A lone internal methionine, set in a helix among aspartates and other hydrophobic side chains, marked the site on this target, a ribosome-associated protein from the Terrabacteria group (possibly one domain of it).

Target sequence: MTETNAPDAQPLPIRDESIRLGQALKLASLVDDGAMARDVVTDGLVTVNGAVETRRGAQLHDGDVVEFAGEAFVVQAEQA

Starting antibody Fv: VH: QVQLVQSGAEVKKPGSSVKVSCKASGYTFTGYFMHWVRQAPGQGLEWMGIIDAGPDFRYYNQRFKGRVTITADESTSTAYMELSSLRSEDTAVYYCARGYGGSLILAYWGQGTLVTVSS VL: DIVMTQTPLSLSVTPGQPASISCRSSQSLLNPFELRSLHWYLQKPGQSPQLLIYKVSNRFSGVPDRFSGSGSGTDFTLKISRVEAEDVGVYYCMQVRVSSSTFGQGTKLEIK

A model of the two together, with the target as the first chain:
């Protein structure tokens, strides 16, 4: 019996070409504020495209997939 | 088979500390969130805090501010919850509970540890 | 912190009849990720809590299909379509976040 449920990646629409990881986590409501975003990212709890990312200022672009605590989102940049 | 086995019941005096253990088996200890939850006699459930032993991440319910410390020992696959400056109101059954997969969903629970605080 | 308020706090049901338990959050859970933070537990007499429903409406493994969950915003509901004797215990809703997780007060279900 497998325990795992792969998280459904939910779209996260953004206005610009990119968004900082910490801001994306807040926008998705996965963290409450910037201090929490810093804590979970610097402690290595967040992955971007399957790799641990420890910089909350890392830029995310269209198609980037973020995972945290069993939830996932995919960045959707607005088309020009 | 995921198992969480907790240490035995304790009787403590006010002002002392208690440290409850939760030994995990049946899975790789790191990579999963472990929660601590308590239940006073005849009362509901109260969340105390969370740890991820791999990244050594911890977060506590502010209601316990400064009195609770949650730790983990990866080499023994054991989580611990220590509550200091005990009061009679801290009399409760204390549970450890593991997240389902990498999530925060409390799917696997220990058997509970009764801690009685009396003079 | 989000406060989760359950009603009723006690429920007495004739076997075979439906039961409904309400859980209200002090803050609206509208974001899809916020909705996915709402779960239901059953604590049978003398036992540790067990997971029933996760992410509002998903039954956990082994949970009978007479249990269902629904809701959005501030109002969430656990329904038992046909209560059985094994359903006796205390039901809790829970909102789970890394920073703060809170349980409702519990709803004790008894058989009449």
């Amino acid at each position: 019996m497998t325990e795992t449920n792969a998280p459904d990646a939910q779209p996260l629409p953004i206005r610009d070409e990119s968004i900082r990881l910490g801001q994306a986590l807040k926008l998705a409501s996965l963290v409450d504020d910037g201090a929490m975003a810093r804590d979970v990212v610097t402690d290595g709890l967040v992955t971007v495209n399957g790799a641990v990312e420890t910089r909350r200022g890392a830029q995310l672009h269209d198609g980037d997939v973020v995972e945290f605590a069993g939830e996932a989102f995919v960045v959707q940049a607005e088309q020009a | 088979q995921v198992q969480l086995v907790q240490s035995g019941a304790e009787v403590k005096k006010p002002g002392s500390s208690v440290k409850v253990s939760c030994k995990a088996s049946g899975y790789t200890f790191t990579g999963y969130f472990m929660h601590w939850v308590r239940q006073a006699p005849g009362q509901g459930l109260e969340w105390m805090g969370i740890i991820d032993a791999g990244p050594d991440f911890r977060y506590y319910n502010q209601r316990f501010k400064g009195r609770v410390t949650i730790t983990a020992d990866e080499s023994t696959s054991t989580a611990y919850m220590e509550l200091s400056s005990l009061r009679s109101e801290d009399t409760a059954v204390y549970y450890c509970a593991r997240g389902y997969g990498g999530s925060l969903i409390l799917a696997y629970w220990g058997q509970g540890t009764l801690v009685t605080v009396s003079s | 912190d989000i406060v989760m308020t359950q009603t009723p706090l006690s429920l007495s049901v004739t076997p075979g009849q439906p039961a409904s338990i309400s859980c209200r959050s002090s803050q609206s859970l509208l974001n899809p990720f916020e909705l996915r933070s709402l779960h239901w537990y059953l604590q049978k007499p003398g036992q540790s809590p067990q997971l029933l429903i996760y992410k509002v409406s998903n039954r956990f493994s082994g949970v009978p299909d007479r249990f269902s969950g629904s809701g959005s915003g501030t109002d969430f509901t656990l329904k038992i379509s046909r209560v059985e004797a094994e359903d006796v215990g205390v039901y809790y809703c829970m909102q789970v976040r890394v920073s703060s997780s809170t349980f409702g007060q519990g709803t004790k279900l008894e058989i009449k």

Every effect reported here rested on how a predicted interface was rated, so structures and outcomes alike were computed, not measured. Numbering ran sequentially along each chain, without an antibody scheme. Below, binder residues carry VH or VL, and unprefixed residues are the target's.

In the starting model, CDR-H2 lay across M36, V40 and L45, while CDR-H3 reached A69 and E3. CDR-L1 covered the stretches around S29 and E71, and CDR-L3 met D32, M36 and F68. Salt bridges joined VH R98 to E3, VL R97 to D32, and both VL R36 and VL K55 to E71. A script chose the edits, and each step was built on and compared with the best design so far, called the template.

Step 1 combined VH L104D with VL N31M. The leucine had rested against A69, and the asparagine had hydrogen-bonded to S29. Predicted binding was greatly reduced, and the template stayed. The variant could not be placed reliably on the target, so its contacts were unknown. A charge beside the A69 methyl group and the loss of a hydrogen-bonding amide were both plausible costs.

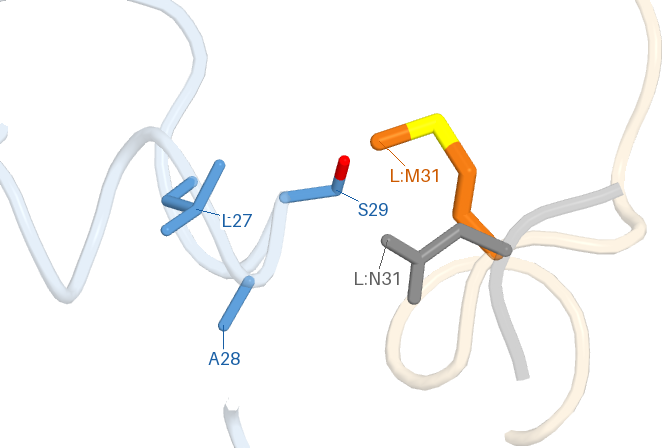
VL N31M overlaid on the template's pose near L27, A28 and S29, with the old side chain gray, the new one orange and target residues blue. Each close-up shows one of several predicted models, with close polar atoms joined by dashes; the text goes by what most predictions agree on, which may be fewer bonds.

Step 2 made VH S103L and VH Y108T in CDR-H3, where the serine had grazed A69 and G70 and the tyrosine had hydrogen-bonded to E3. The result was a far poorer predicted binder and was dropped. No dependable pose emerged. Threonine was probably too short to reach E3, and leucine may have crowded the loop.

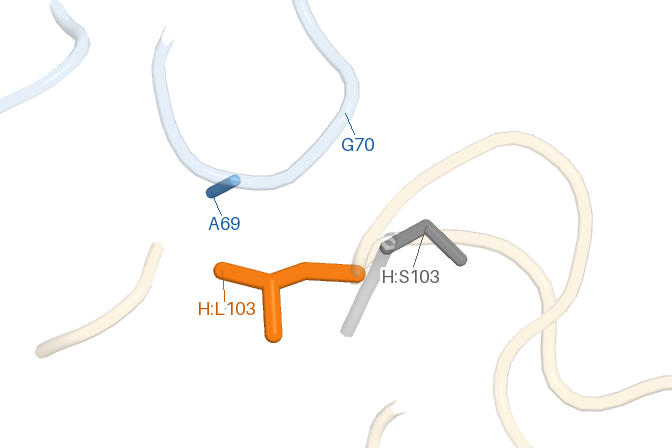
VH S103L beside target A69 and G70.

Step 3 paired VL R36I with VL S99R. The arginine had formed a salt bridge with E71, while the serine had hydrogen-bonded to D32 and touched M36. The pair was predicted to be very harmful and was discarded. With the complex uncertain, only chemistry offered clues: isoleucine could not pair with a carboxylate, and arginine, though complementary to D32 in charge, may have been too long for the serine's place.

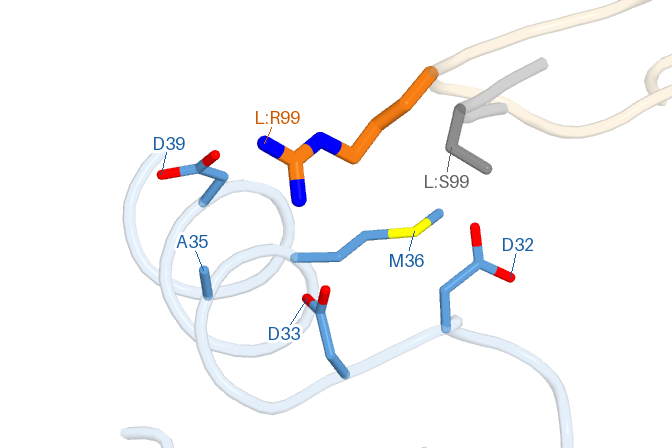
VL S99R with target D32, D33, A35, M36 and D39.

In step 4, VH G102Y replaced a glycine that had brushed A69 and G70, and VL R36N replaced the arginine paired with E71. Predicted binding fell sharply, so neither edit was kept. The Fv had no clear placement. Asparagine lacked arginine's charge and reach, and an aromatic ring may not have fitted where the loop ran close to the target.

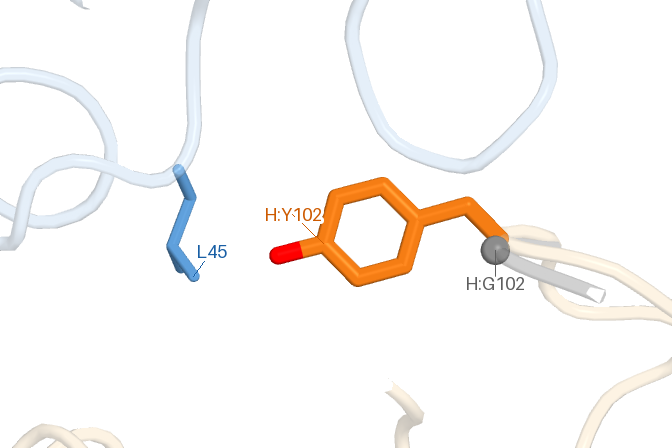
VH G102Y with target L45.

Step 5 introduced VH L104I and VL F33R. The leucine had touched only A69, whereas the phenylalanine had nestled among Q10, A28, L30, E71, A72 and F73. This variant was a much poorer predicted binder, and the template stood. No new contacts could be trusted. Putting a charge into a largely nonpolar niche seemed the likelier cause, although the altered branching of isoleucine was not tested separately.

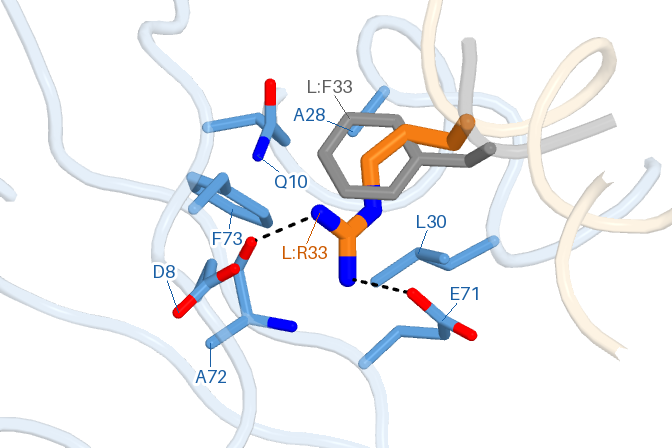
VL F33R among target D8, Q10, A28, L30, E71, A72 and F73.

Step 6 joined VH G101S, at a glycine whose backbone had hydrogen-bonded to E3, with VL R36T, at the partner of E71. Predicted binding was again greatly reduced, and the edits were set aside. The pose was unresolved, but serine might have shifted the loop backbone, and threonine offered no charge. Three neutral replacements of VL R36 had now fared badly, suggesting that the salt bridge mattered, though each came with a second edit.

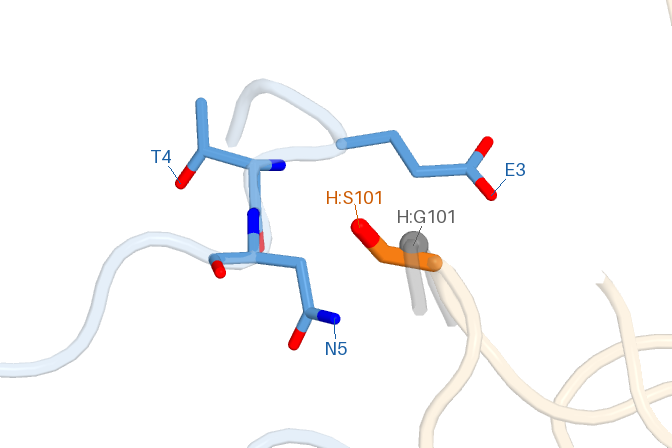
VH G101S near target E3, T4 and N5.

Step 7 changed CDR-H2 through VH P55K and VH F57A. The proline had lain against D43 and L45, and the phenylalanine against D39, V40 and L45. Predicted binding improved, and this variant became the template. VH K55 touched L45, and VH A57 touched D43 and L45. The unedited VH Y59 gained contact with V40 and L45, plus a hydrogen bond to D43. Removing one ring apparently let its neighbor move in. Lysine may also have suited the acidic surroundings, though it formed no salt bridge, and neither edit could be credited alone.

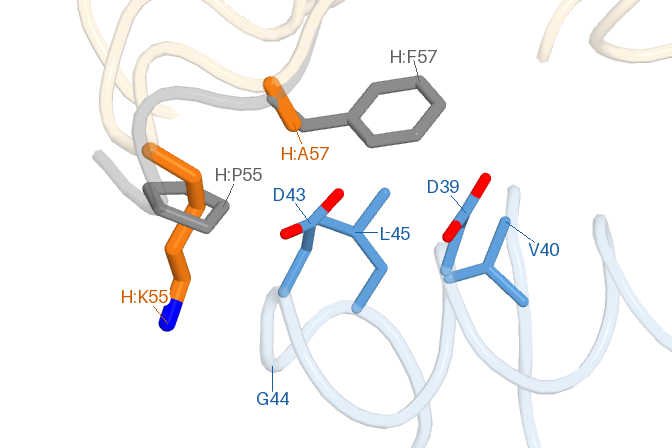
VH F57A and VH P55K with target D39, V40, D43, G44 and L45.

Step 8 made VH A57F and VH G102T. The alanine had contacted D43 and L45, and the glycine had skimmed A69 and G70. The variant was a poorer predicted binder and was not carried forward. The restored ring met V40 and L45, while VH Y59 lost its new contacts with V40, D43 and L45, so the two rings seemed to compete for one surface. The threonine hardly reached the target, and the contacts did not reveal whether it had a cost of its own.

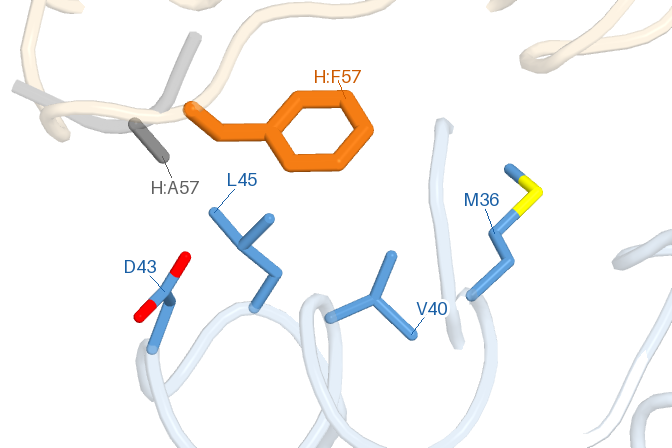
VH A57F with target M36, V40, D43 and L45.

Step 9 tried VH F33Y and VH S103M. This CDR-H1 phenylalanine had leaned on A69, and the serine had made only glancing contact with A69 and G70. Together the edits were predicted to be strongly harmful, leaving the template in place. No reliable complex was obtained. Both added bulk near A69, where there may have been little room even for a hydroxyl.

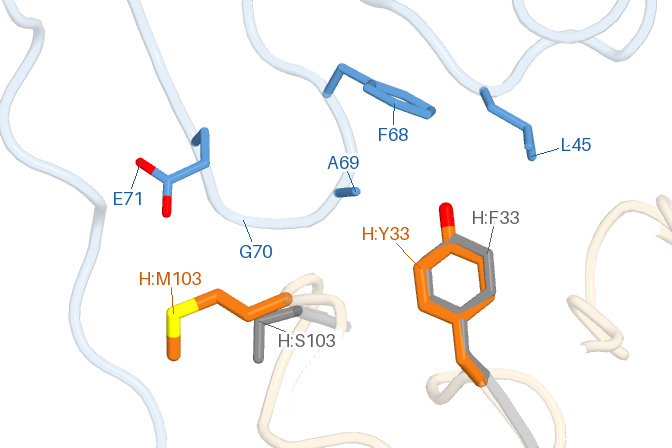
VH F33Y and VH S103M overlaid on the template's pose, with target L45, F68, A69, G70 and E71.

Step 10 brought VH K55A together with VL S99F. The lysine had rested on L45, and the serine had bonded to D32 beside M36. Predicted binding dropped steeply, and the variant was discarded. Its orientation was uncertain. Phenylalanine could not replace the serine's hydrogen bond and may have been too large, while alanine possibly gave up contact with L45.

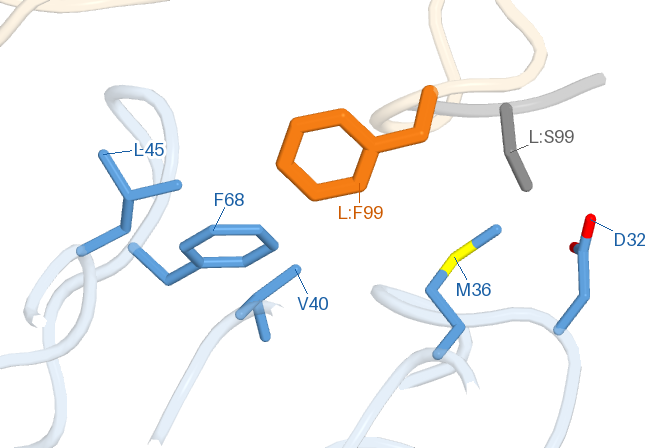
VL S99F with target D32, M36, V40, L45 and F68.

Step 11 consisted of VH Y59R and VH R98N. The tyrosine had spanned M36, V40 and L45 and bonded to D43, and the arginine had paired with E3. A far poorer predicted binder resulted, so the template held. Without a credible pose, the inference was that either losing the ring on the hydrophobic patch or losing the charge opposite E3 could have been responsible.

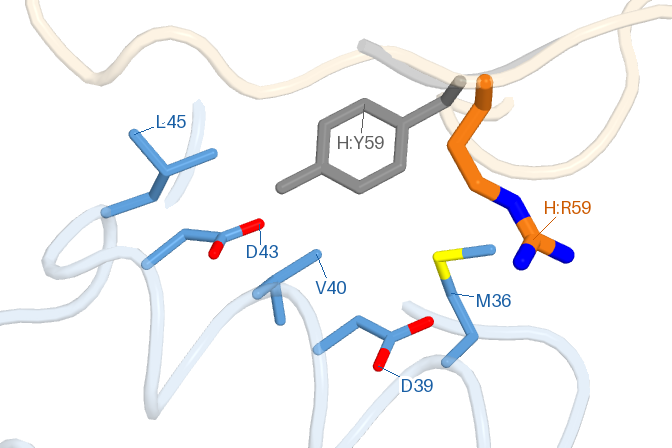
VH Y59R overlaid on the template's pose, with target M36, D39, V40, D43 and L45.

Step 12 applied VH F33L to the ring against A69 and VH R98S to the salt-bridge partner of E3. The combination was predicted to be very harmful and was dropped. The binding geometry was left undefined. Both variants lacking VH R98 had done badly, as had both lacking VH F33, which was consistent with a need for that charge and that ring shape but established neither.

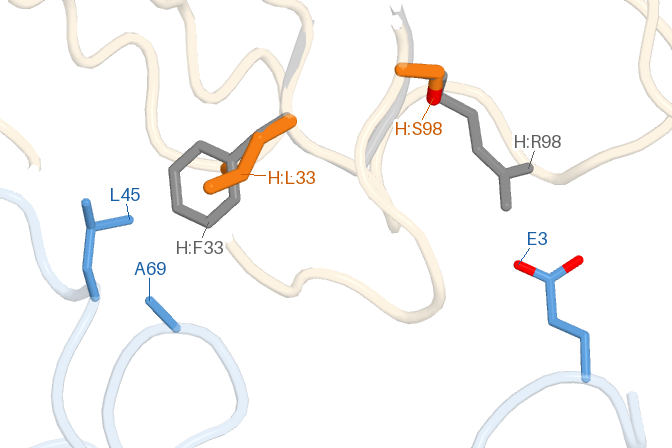
VH F33L and VH R98S overlaid on the template's pose, with target E3, L45 and A69.

Step 13 made VH Y108R and VL S99M. In this template the tyrosine only grazed E3, while the serine still bonded to D32 and touched M36. Predicted binding was much reduced, and neither edit survived. There was no trustworthy pose to inspect. Methionine was the third large side chain tried at VL S99, all with similar outcomes, hinting that a small hydrogen-bond donor fitted best, although the arginine could also have contributed.

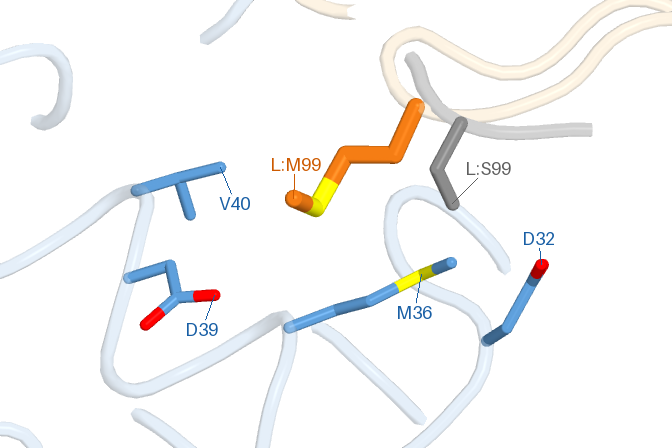
VL S99M with target D32, M36, D39 and V40.

Step 14 paired VH Y32M, at a tyrosine on the fringe of E3, with VL V98F, at a valine seated against M36 and F68. The variant was a much poorer predicted binder, and the template remained. Its contacts could not be assigned. Phenylalanine may have overfilled the valine's space, or the tyrosine may have helped to shape CDR-H1.

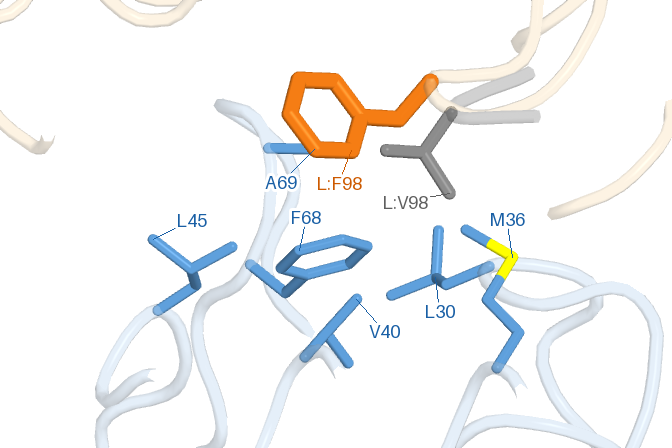
VL V98F among target L30, M36, V40, L45, F68 and A69.

Step 15 combined VH D52Y with VH A57F. The aspartate had sat against L45, and the alanine against D43 and L45. Predicted binding was greatly improved, and both edits entered the template. VH Y52 lay on L45, and VH F57 spread over M36, V40, D43 and L45. VH Y59 again gave up V40, D43 and L45, while VH Y108 regained its hydrogen bond to E3. Since VH A57F had also been part of the poorer step 8, its value probably depended on context. Replacing a carboxylate beside a leucine with an aromatic ring plausibly made a more continuous nonpolar face, though VH D52Y was never tried alone.

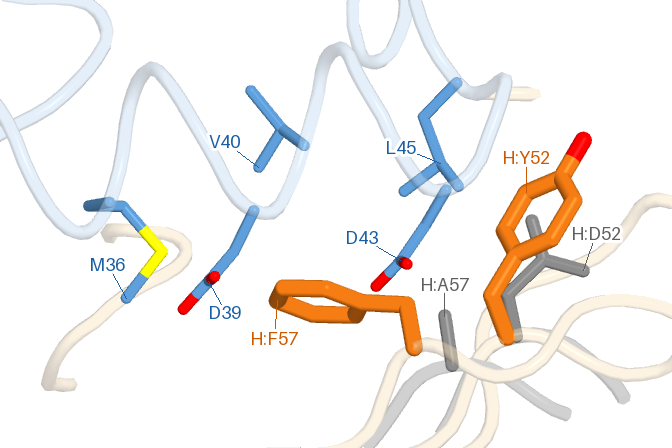
VH A57F and VH D52Y with target M36, D39, V40, D43 and L45.

Step 16 altered CDR-L1 with VL P32I and VL E34Y. The proline had made no consistent target contact, and the glutamate had touched S29. The pair was predicted to be helpful and was kept. VL I32 reached Q10, and VL Y34 stayed against S29 while adding a hydrogen bond to D32. Exchanging a negative charge for a hydroxyl donor near that aspartate likely helped, but the added packing from isoleucine could have mattered as much.

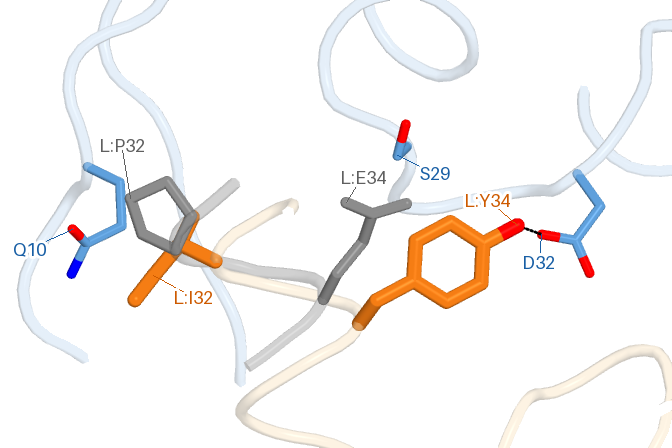
VL E34Y and VL P32I with target Q10, S29 and D32.

The step 16 design was the best overall, a far better predicted binder than the start, with a confidently modelled interface. It carried VH D52Y, VH P55K, VL P32I and VL E34Y, with VH F57 back in place.

Final design: VH: QVQLVQSGAEVKKPGSSVKVSCKASGYTFTGYFMHWVRQAPGQGLEWMGIIYAGKDFRYYNQRFKGRVTITADESTSTAYMELSSLRSEDTAVYYCARGYGGSLILAYWGQGTLVTVSS VL: DIVMTQTPLSLSVTPGQPASISCRSSQSLLNIFYLRSLHWYLQKPGQSPQLLIYKVSNRFSGVPDRFSGSGSGTDFTLKISRVEAEDVGVYYCMQVRVSSSTFGQGTKLEIK

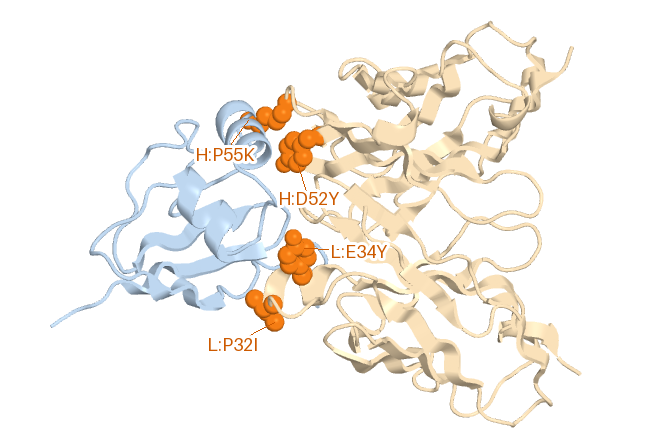
The whole final complex, with the target pale blue, the binder pale orange and side chains that differ from the start as orange spheres.

Because edits always came in pairs, the lessons for single positions remained inferences. The predictions favored aromatic cover for the M36, V40 and L45 patch, supplied by VH Y52, VH F57 and VH Y59, with VH K55 alongside. They also favored keeping VL F33 in its niche by L30 and F73, VH F33 and VH L104 against A69, and the compact VL V98 against F68, with nonpolar VL I32 extending to Q10.

Around these contacts, the best models matched the target's acids with positive charges or donors: VH R98 and VH Y108 for E3, VL R36 and VL K55 for E71, and VL R97, VL Y34 and the small VL S99 for D32. The predictions disfavored variants that removed VH R98 or VL R36, put charges in place of VL F33, VH Y59 or VH L104, or added bulk at VL V98, VL S99 or the glycine-rich stretch from VH G101 to VH S103.